Q: What is the target?

A: It is a DUF2799 domain-containing protein from Vibrio, paired here with a 67-residue minibinder.

Q: The target sequence is: MKIKLLLLVSGAAMMGCASEPVDLTTITNWQKYGFEQANKGNVMLSDSEISADDFALYKQGYEVGKKAYCSQDAYNLGMRGNTYHGICDDVSQDFKTQYELGRLEYLALKEKFDSE

The starting binder is: SSHLPDPEVIAALQALIAMVENDPDIDLKEIKRTYNQLLEDNPDQSDKAKSLMVEFRRLVVEAEEAQ

Predicted starting complex, target first:
């Protein structure tokens, strides 16, 4: 276990615990990319990172994916240990609260599991 | 460190769950070590795999508390 954290540091370009920066030059369908990023719960890219035309397509897809992502069971999202980046806070009063309840149970179970 | 396809990770988690459920004498320390190694070798778990991880952790904690 402990030794594998060192491997994550040495592989920083493709760090496994995170969506490391995607090579944006490989994207050919910006609506699809936007949808997929939002459906994973990722925060919207800045408009300074891509061309204005590509950003407009990206944003259209992102908004659709965000509506889909924010319709899921937030308690189960937290229970699975997924990170919540806050993208539903402006569209749902209950999403963050339910996520945090699930996250608390995830952490409590993990603590008992890791304890010896 | 092999990177197994998601269906194989899911099958491995289901097998670990079955071992805990079906063997009251199982070595819980060893089964936890096997589980942790599986996750370390396969860091990008799907949501389905994560749900099985929760089920496994709950089963092991319950088994430890019963001892």
């Amino acid at each position: 276990m402990k030794i594998k954290l060192l491997l994550l540091v040495s592989g920083a370009a493709m760090m496994g615990c995170a969506s490391e920066p995607v090579d944006l030059t490989t994207i050919t369908n910006w609506q699809k990319y936007g949808f997929e990023q939002a459906n994973k719960g990722n925060v919207m890219l800045s408009d300074s990172e891509i061309s204005a035309d590509d950003f407009a397509l990206y944003k259209q897809g992102y908004e659709v994916g965000k509506k889909a992502y924010c319709s899921q069971d937030a308690y189960n999202l937290g229970m699975r240990g997924n990170t919540y980046h806050g993208i539903c806070d402006d569209v749902s009063q209950d999403f963050k609260t339910q996520y945090e309840l699930g996250r608390l149970e995830y952490l409590a179970l993990k603590e008992k599991f890791d304890s010896e | 460190s092999s990177h197994l396809p998601d269906p194989e990770v899911i099958a491995a988690l289901q097998a670990l769950i079955a071992m805990v459920e079906n063997d009251p004498d199982i070595d819980l320390k060893e089964i936890k070590r096997t589980y942790n190694q599986l996750l370390e070798d396969n860091p990008d778990q799907s949501d389905k795999a994560k749900s099985l991880m929760v089920e496994f952790r709950r089963l092991v904690v319950e088994a430890e508390e019963a001892q």

Where do they meet?

A: The site includes target M79, R80 and loop residue N82, plus a helical stretch from E105 to F113 and the tail beyond it. Binder helices 2 and 3 surround target F113, while binder D47 and K50 meet target R80 and N82. All structures and binding changes here are computed predictions, unconfirmed by measurement.

Q: What happens to binding if the first trial uses K32F?

A: It is predicted to get far weaker. Binder K32, on helix 2, lies against target F113 and hydrogen-bonds to its backbone. With phenylalanine, no reliable binding arrangement emerges. A ring offers packing but cannot donate that hydrogen bond, which may be the problem.

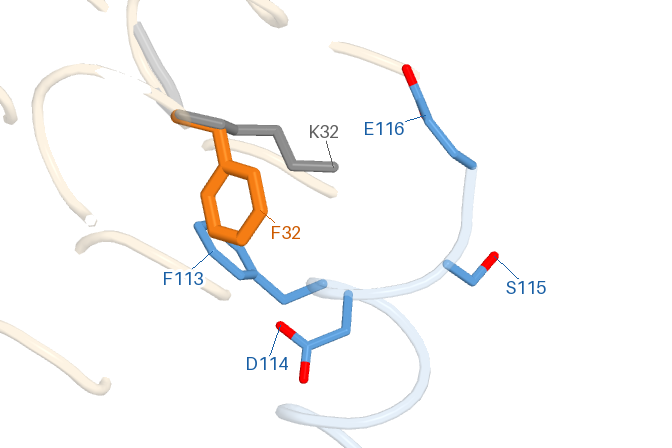
K32F is overlaid on the earlier pose near target F113 and S115, with the old side chain gray, the new one orange and target residues blue. Here and below, any dashes link polar atoms that lie close in one sampled model; some don't hold up in repeat predictions, and the text doesn't count them.

Q: If the binder carried D47Q, would binding get stronger?

A: No, it is predicted to weaken sharply against the incumbent, the best design so far. Binder D47, on helix 3, rests against target R80, forms a salt bridge with it and hydrogen-bonds to N82. The variant cannot be placed with confidence, perhaps because this version of the binder relies on the charge that glutamine removes.

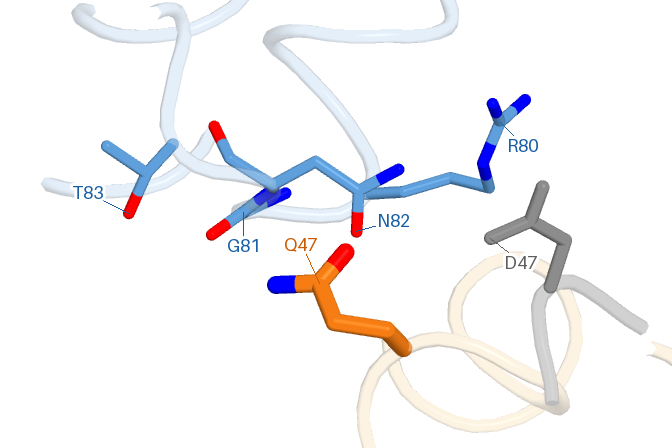
D47Q is overlaid on the earlier pose beside target R80 and N82.

Q: Would K32R with E65V be a gain or a loss?

A: A large predicted loss, with no dependable pose. Binder E65, on helix 3, only grazes target K112, whereas K32 engages target F113 closely. Arginine keeps the positive charge, but its broader tip may fit that backbone poorly. The trial does not separate the two substitutions.

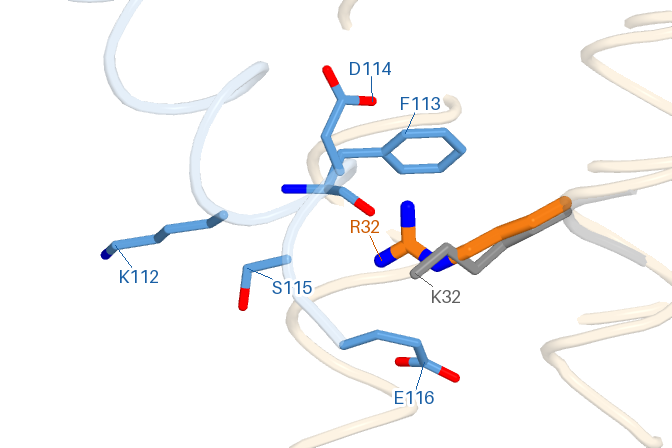
K32R is overlaid on the earlier pose near target K112, F113 and E116.

Q: Following K32L, how does the binder compare with the incumbent?

A: It is predicted to bind far worse, and its placement becomes uncertain. Leucine can mimic the greasy stem of lysine, but lacks the amino group that reaches the backbone of target F113. Hydrophobic contact alone seems insufficient here.

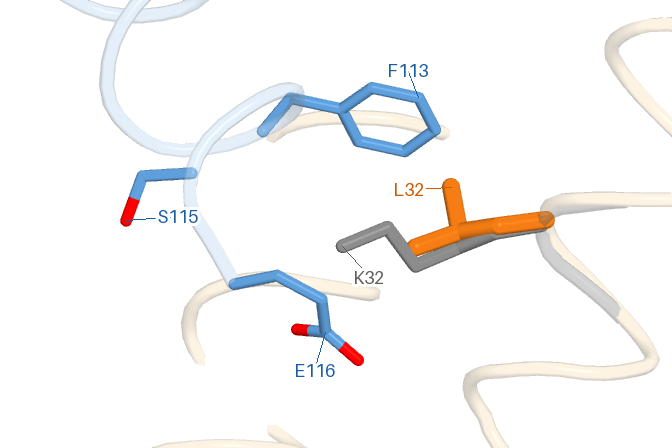
K32L is overlaid on the earlier pose near target F113, S115 and E116.

Q: Might the K50M variant be expected to bind more poorly?

A: Yes, much poorer binding is expected. Binder K50, on helix 3, leans on target R80 and hydrogen-bonds to N82. Methionine is similarly long and flexible but cannot donate that bond, a plausible reason why no convincing pose remains.

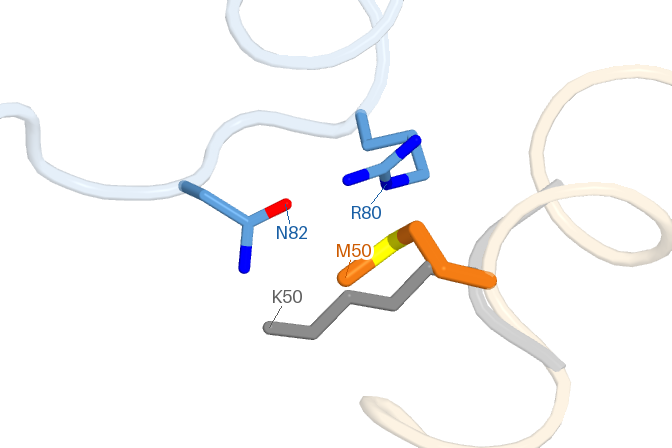
K50M is shown beside target R80 and N82.

Q: What happens to binding with M19A?

A: It improves in the prediction, and this variant becomes the incumbent. Binder position 19, on helix 1, makes no consistent target contact with either side chain. Elsewhere, binder R58 loses its salt bridge with target E105, so the contacts do not explain the gain.

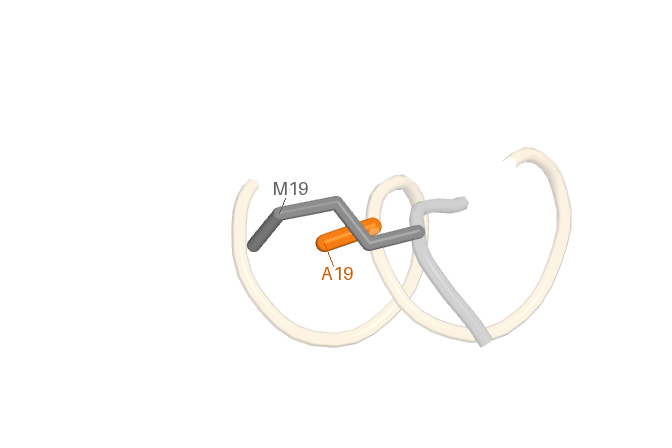
M19A is shown with no target residue close enough to draw.

Q: If this new incumbent carried D47Q, would binding get stronger?

A: No, predicted binding again weakens greatly. Aspartate pairs with target R80 and hydrogen-bonds to N82, while the glutamine variant has no trustworthy placement. The charge may still be needed in this background.

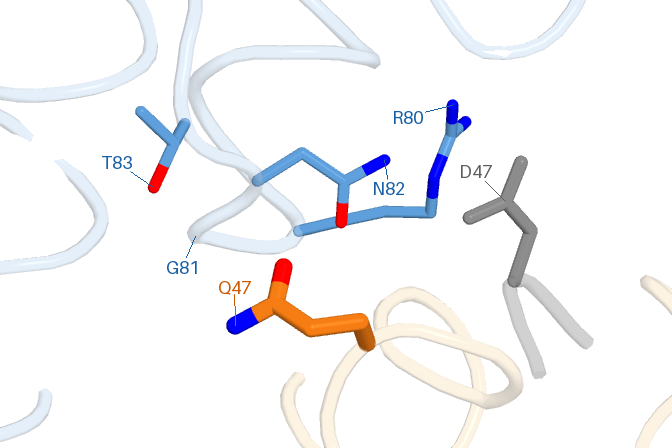
D47Q is overlaid on the earlier pose near target R80, G81, N82 and T83.

Q: Would V54M be a gain or a loss?

A: A predicted loss. Binder V54, on helix 3, sits against target M79, and methionine reaches R80 as well. Binder H3 gains contact with target K40, and binder R57 with target Y106. However, binder D47 loses its packing and salt bridge with target R80 and its hydrogen bond to N82. The longer side chain may disturb that polar patch.

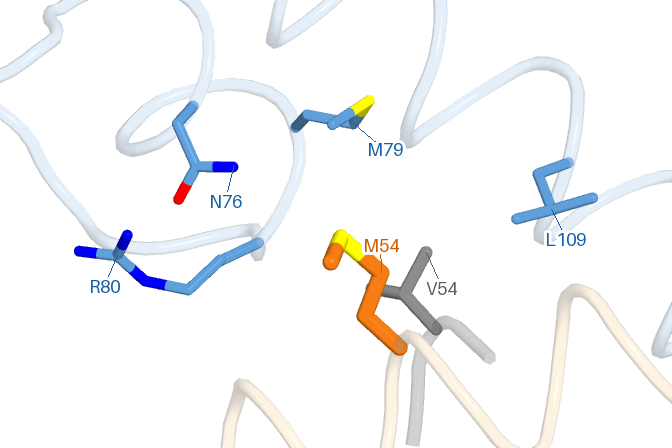
V54M is shown among target N76, M79, R80 and L109.

Q: Following S2A and Y35F together, how does the binder compare with the incumbent?

A: It is predicted to bind better, so both join M19A in the incumbent. Binder position 2, in a loop, has no lasting target contact before or after. Position 35, on helix 2, meets target F113 with either ring. Dropping the hydroxyl may suit that nonpolar contact, but neither substitution can be credited alone.

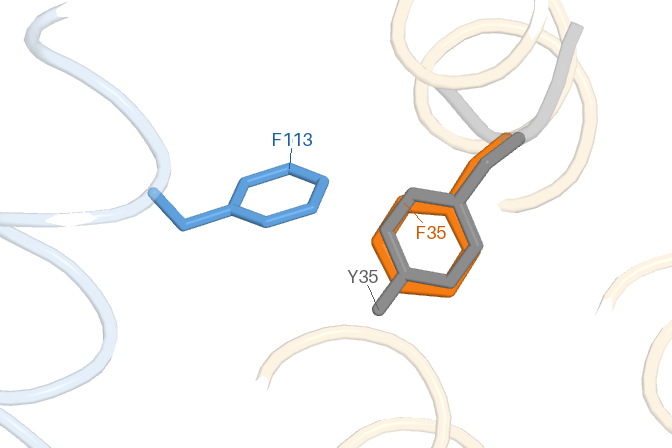
Y35F is shown beside target F113.

Q: Might D47A with V54L be expected to bind more poorly?

A: Yes, poorer binding is expected, and the pose shifts. Alanine only brushes target R80, giving up the salt bridge and the hydrogen bond to N82. Leucine keeps valine's contact with target M79. The lost polar contacts are a likely cause, though extra bulk at binder position 54 could contribute.

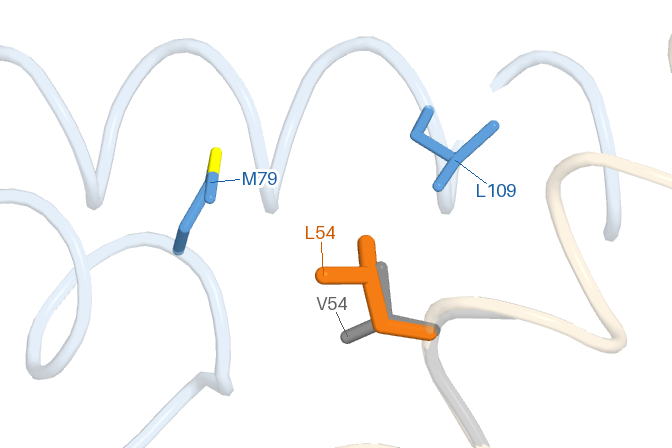
V54L is shown near target M79 and L109, with the old binder overlaid on the new pose.

Q: What happens to binding with K32L and F56W?

A: It is predicted to get far weaker, with no reliable pose. Binder K32 and F56, the latter on helix 3, both press against target F113. Leucine cannot make the backbone hydrogen bond, and tryptophan may crowd the target's ring. Since K32L alone is damaging in the starting binder, the effect of F56W is unclear.

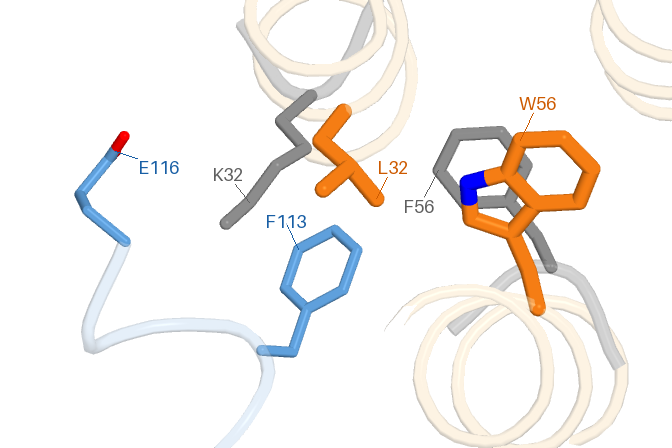
K32L and F56W are overlaid on the earlier pose near target F113 and E116.

Q: If the binder carried K32L and S51D, would binding get stronger?

A: No, the prediction is much weaker binding and an uncertain placement. Binder S51, on helix 3, only skims target R80. Aspartate could in principle attract that arginine, but nothing suggests it makes up for removing lysine's hydrogen bond to target F113.

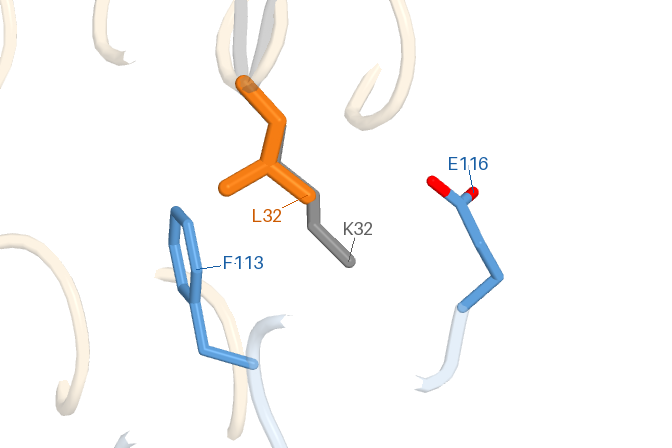
K32L is overlaid on the earlier pose beside target F113 and E116.

Q: Would E64R be a gain or a loss?

A: Neither, by prediction, so the incumbent stays. Binder E64, on helix 3, has only glancing contact with target K112. Arginine hydrogen-bonds to the backbone of target K112 and S115, and binder K32 gains a bond to the backbone of target E116. Meanwhile, binder V61 loses contact with target L109, and binder E65 loses a salt bridge with target K112. These changes may cancel out.

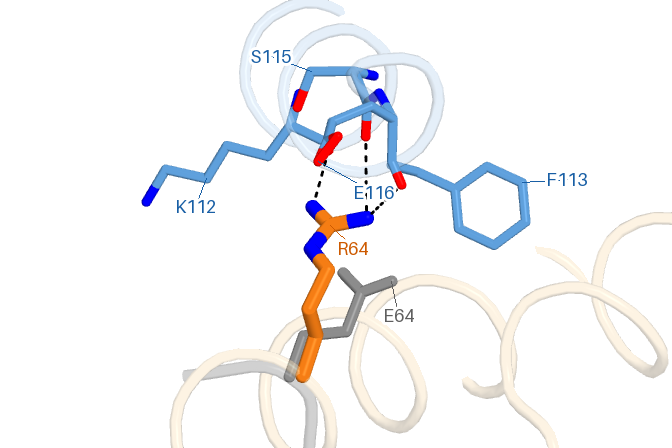
E64R is shown near target K112, F113, S115 and E116.

Q: Following K29R, how does the binder compare with the incumbent?

A: It is predicted to bind comparably, and the substitution is not kept. Binder K29, on helix 2, just reaches target E116, and arginine finds no steady partner. Exchanging positive side chains at the rim appears to matter little.

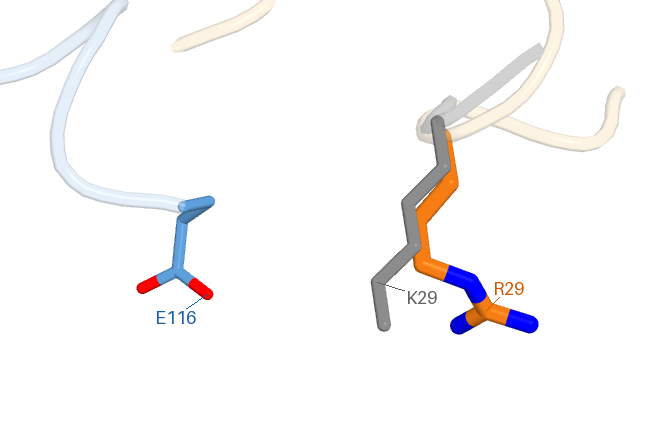
K29R is shown near target E116.

Q: Might K32Q with F56Q be expected to bind more poorly?

A: Yes, far poorer binding is expected, without a credible pose. Both original side chains flank target F113. Glutamine can donate hydrogen bonds, but it is shorter than lysine and uncharged, and at binder position 56 it replaces an aromatic surface with a polar one. Either change could be responsible.

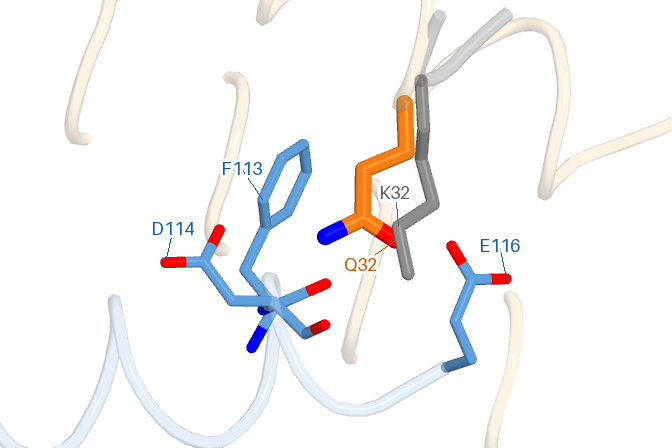
K32Q is overlaid on the earlier pose near target F113, D114 and E116.

Q: What happens to binding if the present incumbent takes D47Q?

A: It is predicted to improve, making this the new incumbent. Aspartate's salt bridge and packing with target R80 give way to a hydrogen bond from glutamine, which also bonds to target N82. This background differs from that of the previous D47Q trial only by S2A and Y35F. Those may steady the complex enough for a neutral side chain to serve, though the contacts do not establish why it does better.

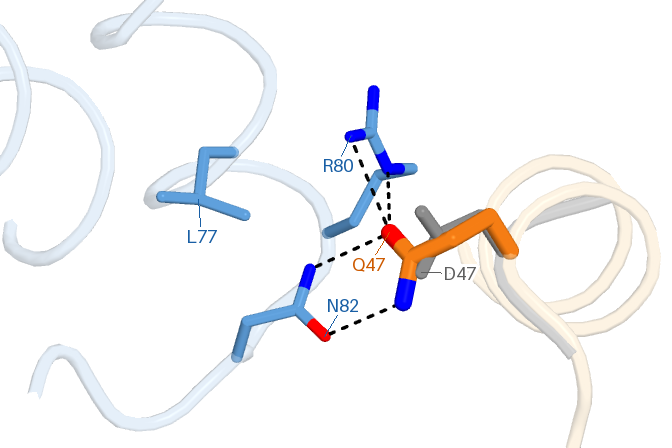
D47Q is shown near target L77, R80 and N82, with the old binder overlaid on the new pose.

Q: If the binder carried H3L and D23V, would binding get stronger?

A: No, predicted binding stays about the same, and neither is kept. Both positions lie in binder loops with no persistent target contact before or after, so the new hydrophobic side chains seem to add nothing to the interface.

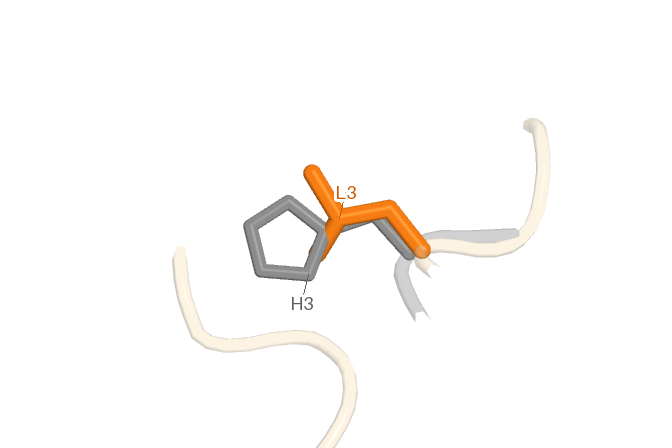
H3L is shown with the old binder overlaid on the new pose and no target residue close enough to draw.

Q: Which design ranks best overall?

A: The one carrying S2A, M19A, Y35F and D47Q. It is predicted to bind far better than the start, with a confidently modelled interface.

Its sequence is: SAHLPDPEVIAALQALIAAVENDPDIDLKEIKRTFNQLLEDNPDQSQKAKSLMVEFRRLVVEAEEAQ

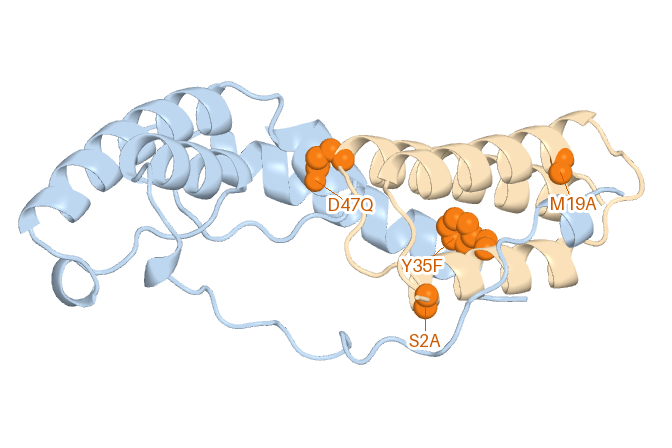
The whole complex shows the target in pale blue and the binder in pale orange, with the side chains changed by S2A, M19A, Y35F and D47Q as orange spheres.

Q: What does this target want from a binder?

A: The predictions favor a snug, largely nonpolar enclosure for target F113, built from binder F35, F56, V60, V61 and the long side chains of K32 and R57. They favor lysine at binder position 32, which in the best design hydrogen-bonds to the backbone of target F113 and S115. Every variant replacing it fares far worse, although only phenylalanine and leucine are tried alone. Nearby, binder R57, R58 and V61 cover target L109, and the positive charge of binder R58 pairs with target E105.

At target R80 and N82, they favor hydrogen-bonding partners: lysine at binder position 50, and aspartate or glutamine at 47, with glutamine preferred only once S2A and Y35F are present. Against target M79, they favor keeping the compact valine at binder position 54. Away from the interface, they prefer alanine to methionine at binder position 19, for reasons the contacts leave open.

They argue against trading the polar tips at binder positions 32, 47 and 50 for nonpolar groups, and against assuming that added contacts mean stronger predicted binding. A substitution is best judged in the sequence that will carry it.